Side-chain replacements in a nanobody designed against a bacterial acylphosphatase

The starting design was a 117-residue nanobody with this sequence: QVQLVESGGGLVQSGDSLRLSCTASGRISDDDEMGWYRQAPGKRRELVADINYEGESNYADSVKGRFTISRDNTKDTVYLQMNSLKPEDTAVYYCNAESYLLYPAYWGKGTQVTVSS

Its target, a bacterial acylphosphatase, had this sequence: MSRVKLRIRGRVQGVGFRHFARLEAEKYGLVGHTKNRIDGSVEIEVQGDKTSIQSFIGAMHIGPGYAEVGSVEITEIEENPYEKTFRVIF

Folding the sequences together gives this model.
């Protein structure tokens, strides 16, 4: 089990990216959270099986239909064993 | 299909207040987030505030303490109370709803807010 933080830049806010991320995380059994950043980026922390995280990252490079993903920055971070869902946070 | 209709924009002086309203017509789910974005001439559209169904909210640093987002789920309406307006708040303000159902997002046509010094 591992945890990563993604910072997604481009035309990615107001396009349903956070819900897209939640649906993809649930599809792969991943936990974590996502939020809009004031700099226009979407931040995601996602945790679970390494293979599932790779599939999730692939989906984030695509995004929902109206998104234009410019970059996806990925950082390994410390696990949170108490998270049990994937949530949109504020 | 959902339509978002904004109202409440206008021309005001620095220090004034305005209240924007945005009403959704059509199908809106309990999971939808609603929010306000703004776009000044020559700038990119930026997040001003968003709010989920439960009332949790997030604000741009430039408006924190001056603007308040709220929603009335019985009317499918989101509000932006804008106090202590500044000329730099001048922009077209857009209502947005993000939905996971059929389409990922909906946008209003925008309402102009102009703050003179």
């Amino acid at each position: 089990m591992s945890r990563v933080k993604l910072r997604i830049r481009g035309r990615v806010q107001g396009v349903g990216f956070r819900h897209f991320a939640r649906l993809e995380a649930e599809k792969y059994g991943l936990v974590g959270h996502t939020k809009n950043r004031i700099d226009g980026s979407v931040e995601i922390e996602v945790q679970g099986d390494k293979t599932s995280i790779q599939s999730f990252i692939g989906a984030m490079h695509i995004g929902p239909g109206y998104a234009e993903v410019g970059s996806v920055e990925i950082t390994e971070i410390e696990e949170n064993p108490y998270e049990k869902t994937f949530r949109v946070i504020f | 299909q959902v339509q978002l209709v904004e109202s409440g924009g206008g021309l005001v002086q620095s220090g004034d207040s305005l209240r924007l309203s945005c009403t959704a017509s059509g199908r809106i789910s309990d999971d939808d987030e609603m929010g306000w974005y703004r776009q000044a001439p020559g700038k990119r559209r930026e997040l001003v505030a968003d709010i989920n169904y439960e009332g949790e909210s997030n604000y741009a640093d430039s408006v924190k303490g001056r603007f308040t987002i709220s929603r009335d789920n019985t009317k499918d309406t989101v509000y932006l109370q804008m106090n202590s307006l500044k000329p730099e708040d001048t922009a077209v303000y857009y209502c947005n709803a993000e939905s996971y159902l059929l389409y990922p997002a909906y946008w209003g046509k925008g309402t102009q807010v102009t703050v003179s010094s």

All structures and outcomes here were computed, not measured, and real binding may differ. Numbering is sequential along each chain, not by an antibody scheme.

The binder's CDR3 lay against the target's Gly14–Val15–Gly16 loop, where binder Glu98 hydrogen-bonded to the backbone and formed a salt bridge with Arg18 of the adjoining helix. Framework Tyr37 and Trp107 also bonded to target Gly14. CDR1 faced the helix, and CDR2 gathered around the target's terminal Phe90. Each trial altered the working design, meaning the best binder so far.

Trial 1 made Y103L in CDR3, where the tyrosine had no steady target contact. Set against the starting design, predicted affinity came out even, and the replacement was not kept. Leucine only grazed target Gly16 and Leu23, apparently too lightly to matter.

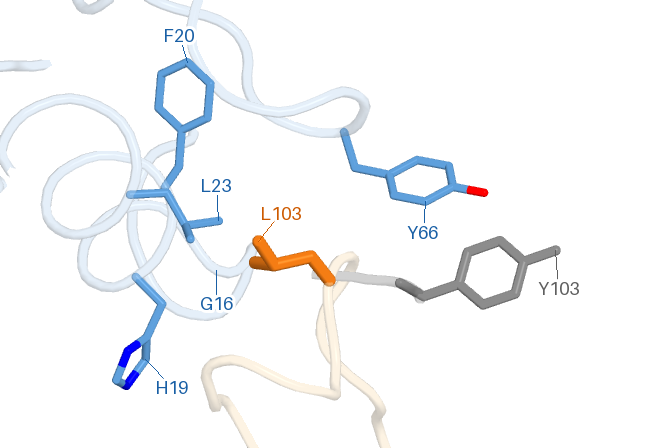
Y103L near target Gly16, Phe20 and Leu23, with the old side chain gray, the new one orange and target residues blue. The close-ups each come from a single predicted structure, whose polar contacts are dashed; the discussion ignores those that don't recur across predictions.

Trial 2 combined D31N in CDR1 with Y100W in CDR3. Asp31 had formed a salt bridge with target Arg22, and Tyr100 had rested against target Leu23. As a result, predicted affinity decreased sharply. No reliable complex emerged, so the lost charge and the larger ring could not be judged separately.

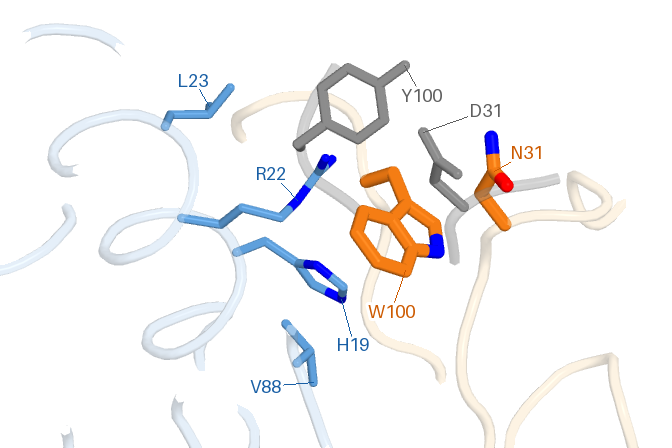
D31N and Y100W beside target His19, Arg22 and Leu23.

Trial 3 paired E56M in CDR2 with P104V in CDR3. Glu56 had brushed target Arg87 and Phe90, while Pro104 lay against target Tyr66. Modelled binding went far down, leaving the binder's placement uncertain. Losing proline's rigidity may have unsettled CDR3, although the methionine could also have been responsible.

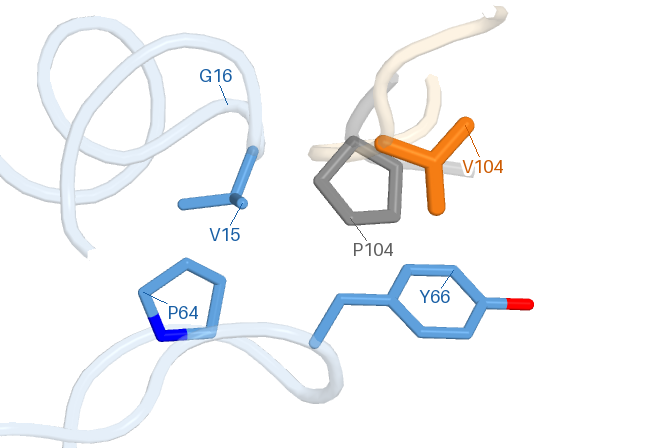
P104V near target Val15, Pro64 and Tyr66.

Trial 4 made D32G and E33Q in CDR1. Asp32 had no steady partner, whereas Glu33 touched target His19 and Phe90 and hydrogen-bonded to the histidine. The variant came out far behind in predicted affinity, without a dependable binding mode. Added backbone flexibility or lost negative charge near the arginine-bearing target helix might account for this.

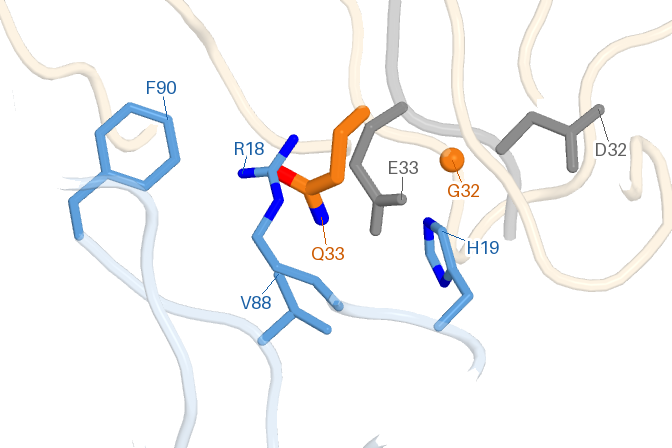
D32G and E33Q near target Arg18, His19 and Phe90.

Trial 5 combined Y59R in CDR2 with L101S in CDR3. Tyr59 had skimmed target Ile38, and Leu101 had no steady contact. Predicted affinity increased, and this became the working design. Neither new residue gained a partner, but binder Glu33 now met target Arg18, and binder Tyr100 hydrogen-bonded to target Glu26. The benefit was probably indirect and could not be assigned to either replacement.

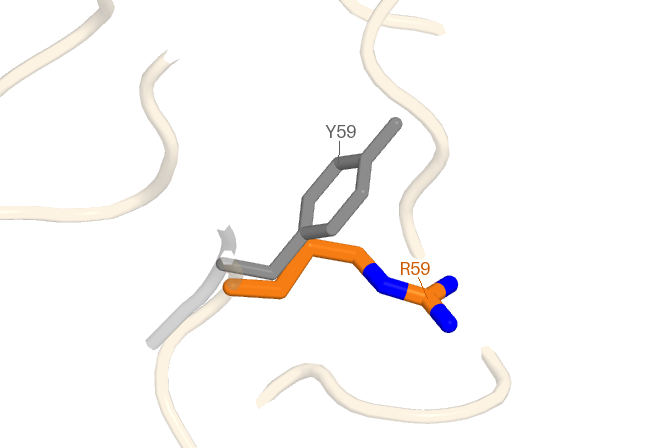
Y59R, with no target residue close enough to be drawn.

Trial 6 made E98D, shortening the CDR3 acid that bonded to the target's Gly14–Gly16 backbone and paired with its Arg18. Modelled binding went down steeply, and the complex could not be placed with confidence. Aspartate keeps the charge but is a methylene shorter, which suggested that reach mattered here.

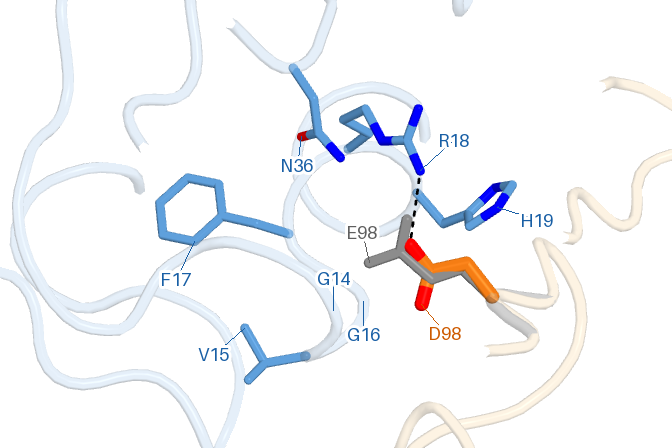
E98D beside target Gly14, Val15, Gly16 and Arg18.

Trial 7 made A105P in CDR3, where alanine sat against target Val15. Predicted affinity came out behind that of the working design. Proline touched both Gly14 and Val15, but binder Tyr37 no longer lay against target Gln13. The rigid ring may have shifted the fit around this loop.

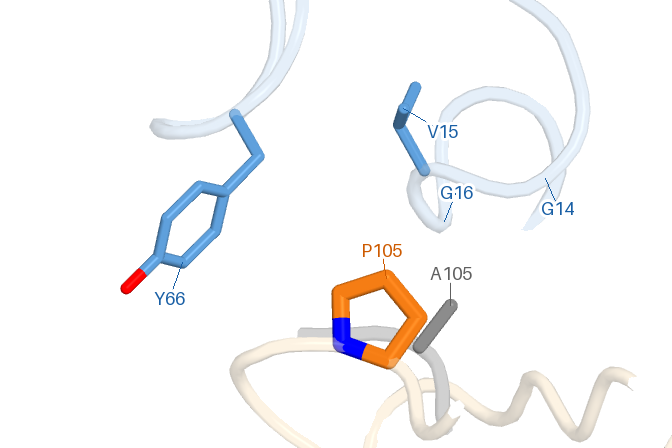
A105P beside target Gly14 and Val15.

Trial 8 made E56Y in CDR2, where the glutamate now leaned on target Phe90. As a result, predicted affinity decreased. Tyrosine only glanced off Phe90, and binder Glu33 lost its contact with target Arg18. The geometry apparently did not allow the rings to stack usefully.

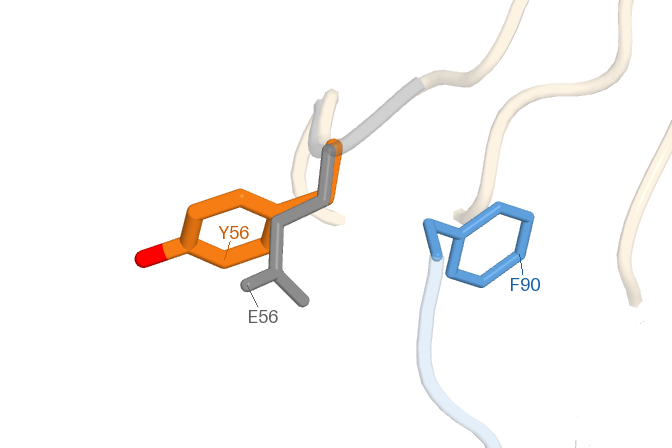
E56Y beside target Phe90.

Trial 9 made R59K at a CDR2 position in faint contact with target Ile38. Modelled binding stayed put, and arginine was retained. Lysine made the same faint contact, and although binder Glu33 slipped off target Arg18, either basic side chain seemed acceptable at this peripheral site.

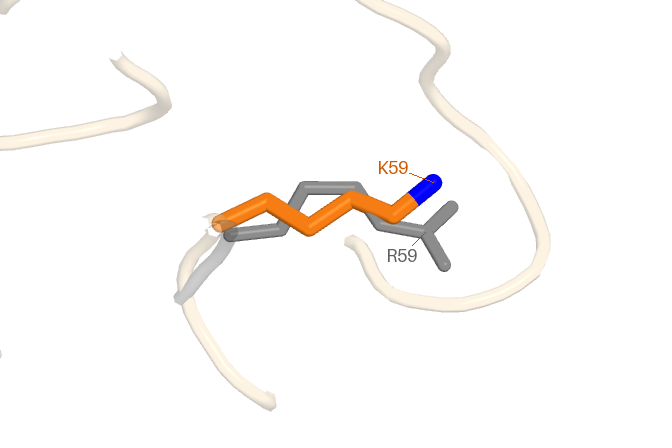
R59K, with no target residue near enough to be shown.

Trial 10 combined N52W in CDR2 with E98F in CDR3. Asn52 had touched target Phe90, and Glu98 had held the target's glycine-rich loop and Arg18. Predicted affinity came out far behind, with no trustworthy arrangement of the complex. Phenylalanine's side chain can supply neither glutamate's hydrogen bonds nor its charge, a likely cause, though the bulky tryptophan may have contributed.

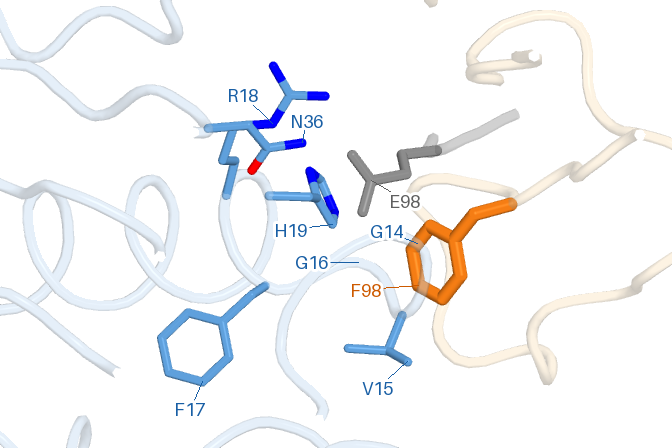
E98F near target Gly14, Gly16 and Arg18.

Trial 11 made D31R and Y100H. Asp31 had paired with target Arg22, while Tyr100 contacted target Arg22 and Leu23 and hydrogen-bonded to Glu26. Predicted affinity held, and neither replacement was kept. Arg31 found no steady partner, but His100 settled against target His19 and Arg22, bonding to the latter through backbone. These contacts may have offset the lost salt bridge.

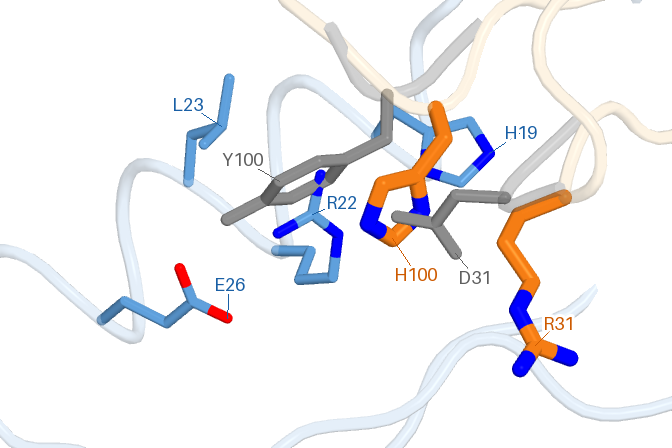
D31R and Y100H near target His19, Arg22, Leu23 and Glu26.

Trial 12 made N52D and N58V in CDR2, where both asparagines lay against target Phe90. Modelled binding stayed level, leaving the working design unchanged. Both new residues kept that contact, suggesting that Phe90 accepted compact neighbors of differing polarity.

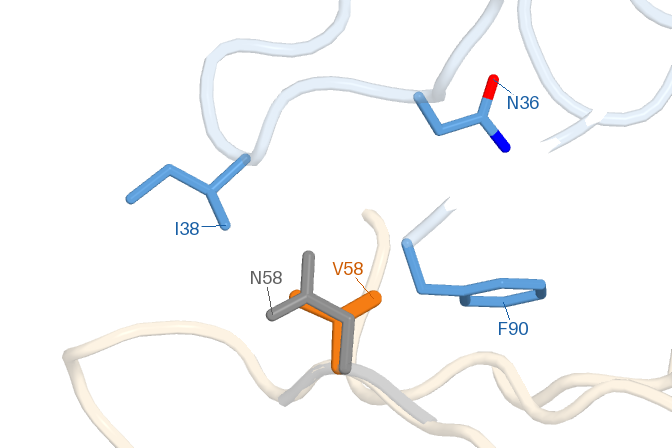
N58V near target Asn36, Ile38 and Phe90.

Trial 13 made D31S, replacing the CDR1 partner of target Arg22. The variant came out behind in predicted affinity. Serine made no steady contact, so the salt bridge was probably useful when nothing compensated for its loss.

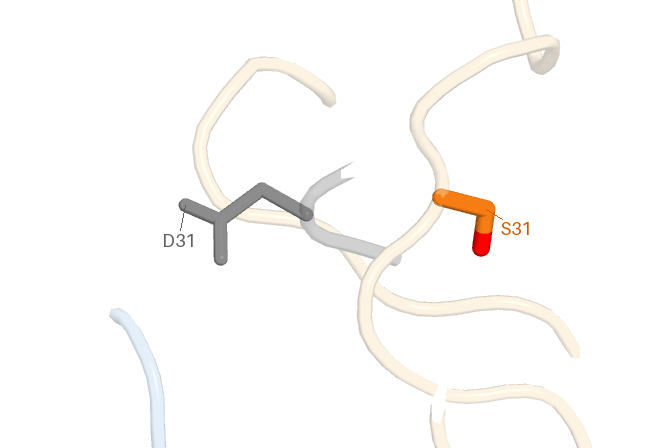
D31S, with the old binder laid onto the new pose and no target residue close enough to be drawn.

Trial 14 combined E98D with Y103W in CDR3. Glu98 had bridged the target's loop backbone and Arg18, and Tyr103 by now rested on target Pro64. Predicted affinity decreased greatly, and the binder found no convincing position. E98D alone had done likewise, so the tryptophan provided no rescue and its own effect remained unknown.

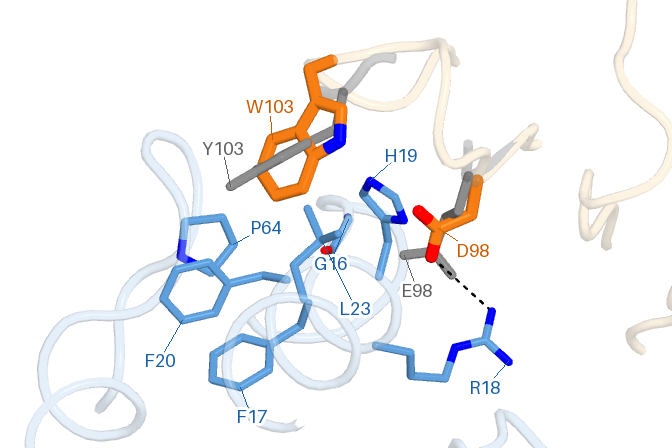
E98D and Y103W near target Gly16, Arg18, Phe20 and Pro64.

Trial 15 made D31W and I51V. Asp31 had paired with target Arg22, and Ile51 in CDR2 had just reached target Phe90. Modelled binding went far down. Trp31 had no steady partner, and Val51 remained marginal. Binder Glu33 gained a salt bridge to target Arg18 but lost its His19 hydrogen bond and Val88 contact. Beyond removing a charge, the pair may have disturbed how CDR1 sat.

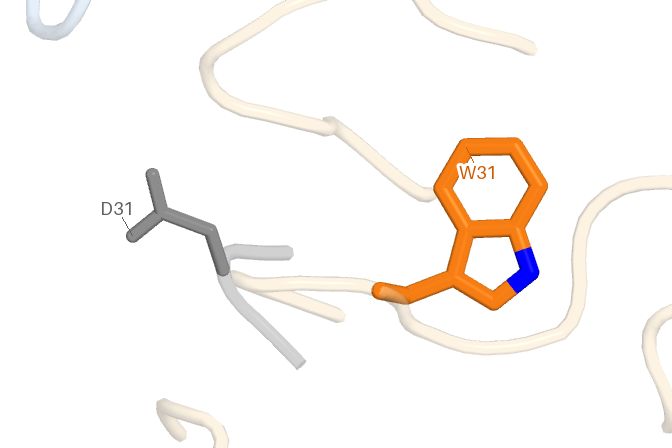
D31W, with the old binder laid onto the new pose and no target residue within drawing range.

Trial 16 combined E33D with Y100G. Glu33 had touched target Arg18, His19, Val88 and Phe90, and Tyr100 had spanned target Arg22, Leu23 and Glu26. Predicted affinity came out behind. Asp33 retained only Phe90, while Gly100 made a backbone hydrogen bond to target His19. Both smaller residues gave up contact with the helix, the probable cost.

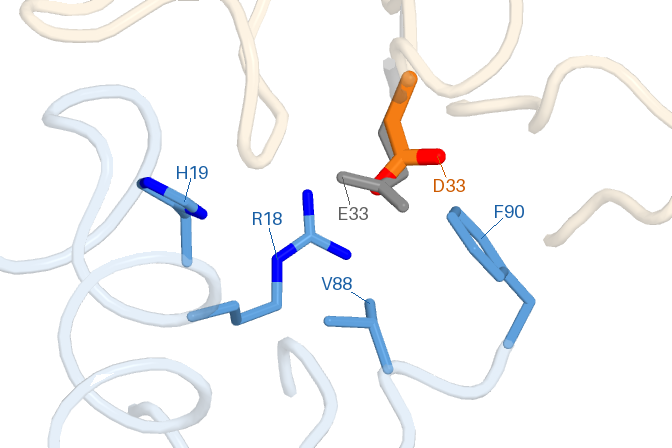
E33D near target Arg18, His19, Val88 and Phe90.

Trial 17 paired E98D with A105P, at the CDR3 positions that had engaged the target's Gly14–Gly16 loop and, through Glu98, its Arg18. Predicted affinity decreased, though less than with E98D alone. Asp98 kept the salt bridge and the bonds to target Val15 and Gly16, while Pro105 touched target Val15 and Tyr66. However, Asp98 and binder Tyr37 both lacked their hydrogen bonds to target Gly14, and binder Tyr100 moved toward target Phe20 and Pro64. Proline may have permitted a shifted fit that partly accommodated the shorter acid.

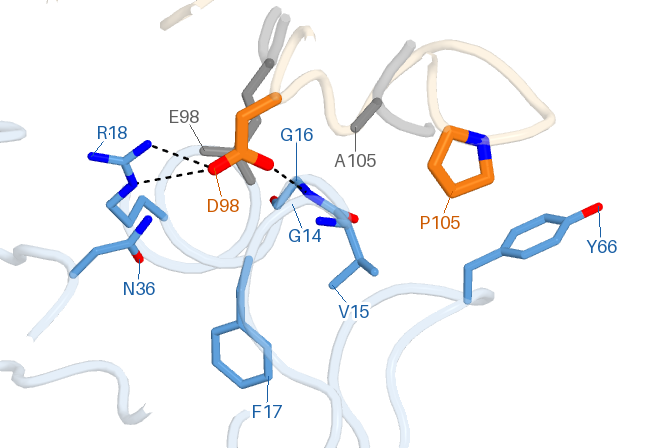
E98D and A105P near target Gly14, Val15, Arg18 and Tyr66.

Trial 18 made D30S in CDR1 and N58R in CDR2. Asp30 had no steady contact, and Asn58 lay against target Phe90. Modelled binding went up, and both replacements entered the working design. Ser30 remained free, whereas Arg58 kept Phe90 and hydrogen-bonded to the backbone of target Asn36. Binder Glu33 traded its His19 bond for a salt bridge with target Arg18, binder Tyr37 bonded to target Gln13, and the Asp31 salt bridge disappeared. Arginine's reach plausibly helped, but it was not tested alone.

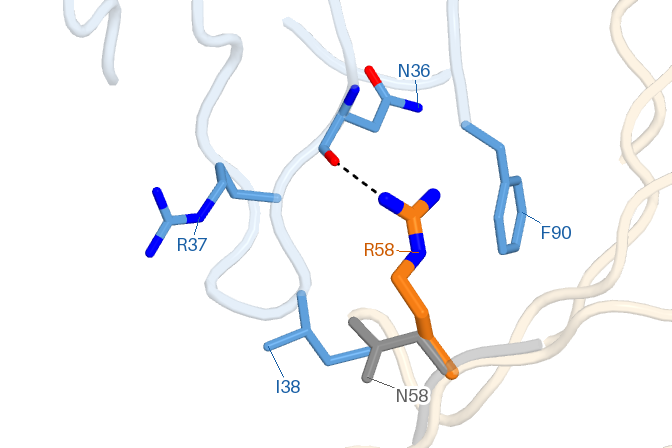
N58R near target Asn36, Ile38 and Phe90, with the old binder laid onto the new pose.

Trial 19 made L102V in CDR3, where leucine had no steady target contact. Predicted affinity came out ahead of the working design's, and the replacement was kept. Valine merely brushed target His19, but binder Glu98 regained a bond to target Gly14, binder Ser101 made a backbone bond to His19, and binder Tyr103 met target Phe20. The smaller, β-branched residue probably helped by settling the loop.

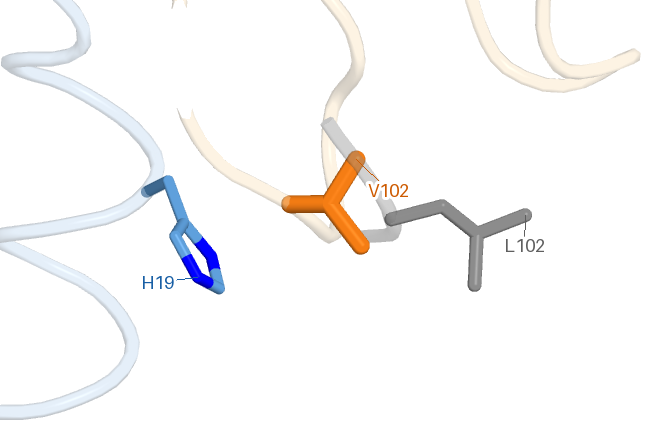
L102V beside target His19.

The best design carried D30S, N58R, Y59R, L101S and L102V. Its interface was confidently modelled, and its predicted binding was far better than at the start. Its sequence was: QVQLVESGGGLVQSGDSLRLSCTASGRISSDDEMGWYRQAPGKRRELVADINYEGESRRADSVKGRFTISRDNTKDTVYLQMNSLKPEDTAVYYCNAESYSVYPAYWGKGTQVTVSS

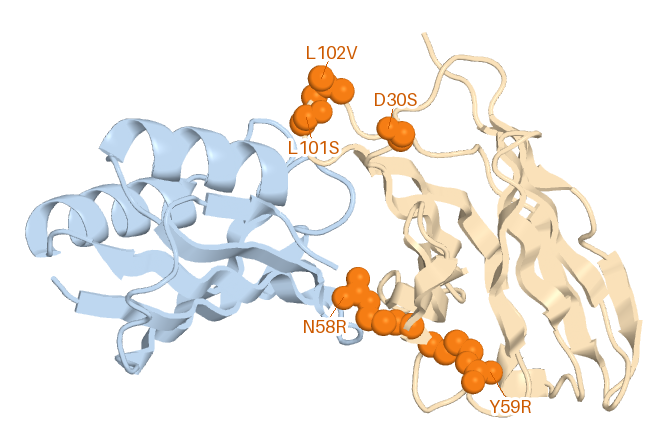
The final complex, with the target pale blue, the binder pale orange and side chains differing from the start as orange spheres.

The predictions favored a binder that gripped the target's Gly14–Gly16 backbone and paired acids with its Arg18. On the binder, this meant full-length glutamates at 98 and probably 33, supported by Tyr37, Trp107 and a small Ala105. Target Phe90 suited Asp50, Glu56 and a compact residue at 52, with Arg58 reaching on to target Asn36. The target helix around His19 and Phe20 was met by Tyr100 and Tyr103, with small residues at 101 and 102 between them. The predictions disfavored shortening Glu98, proline at 105, tyrosine at 56, and removing Asp31 without compensating contacts. Every variant that introduced tryptophan also fared far worse in prediction, although each carried another replacement.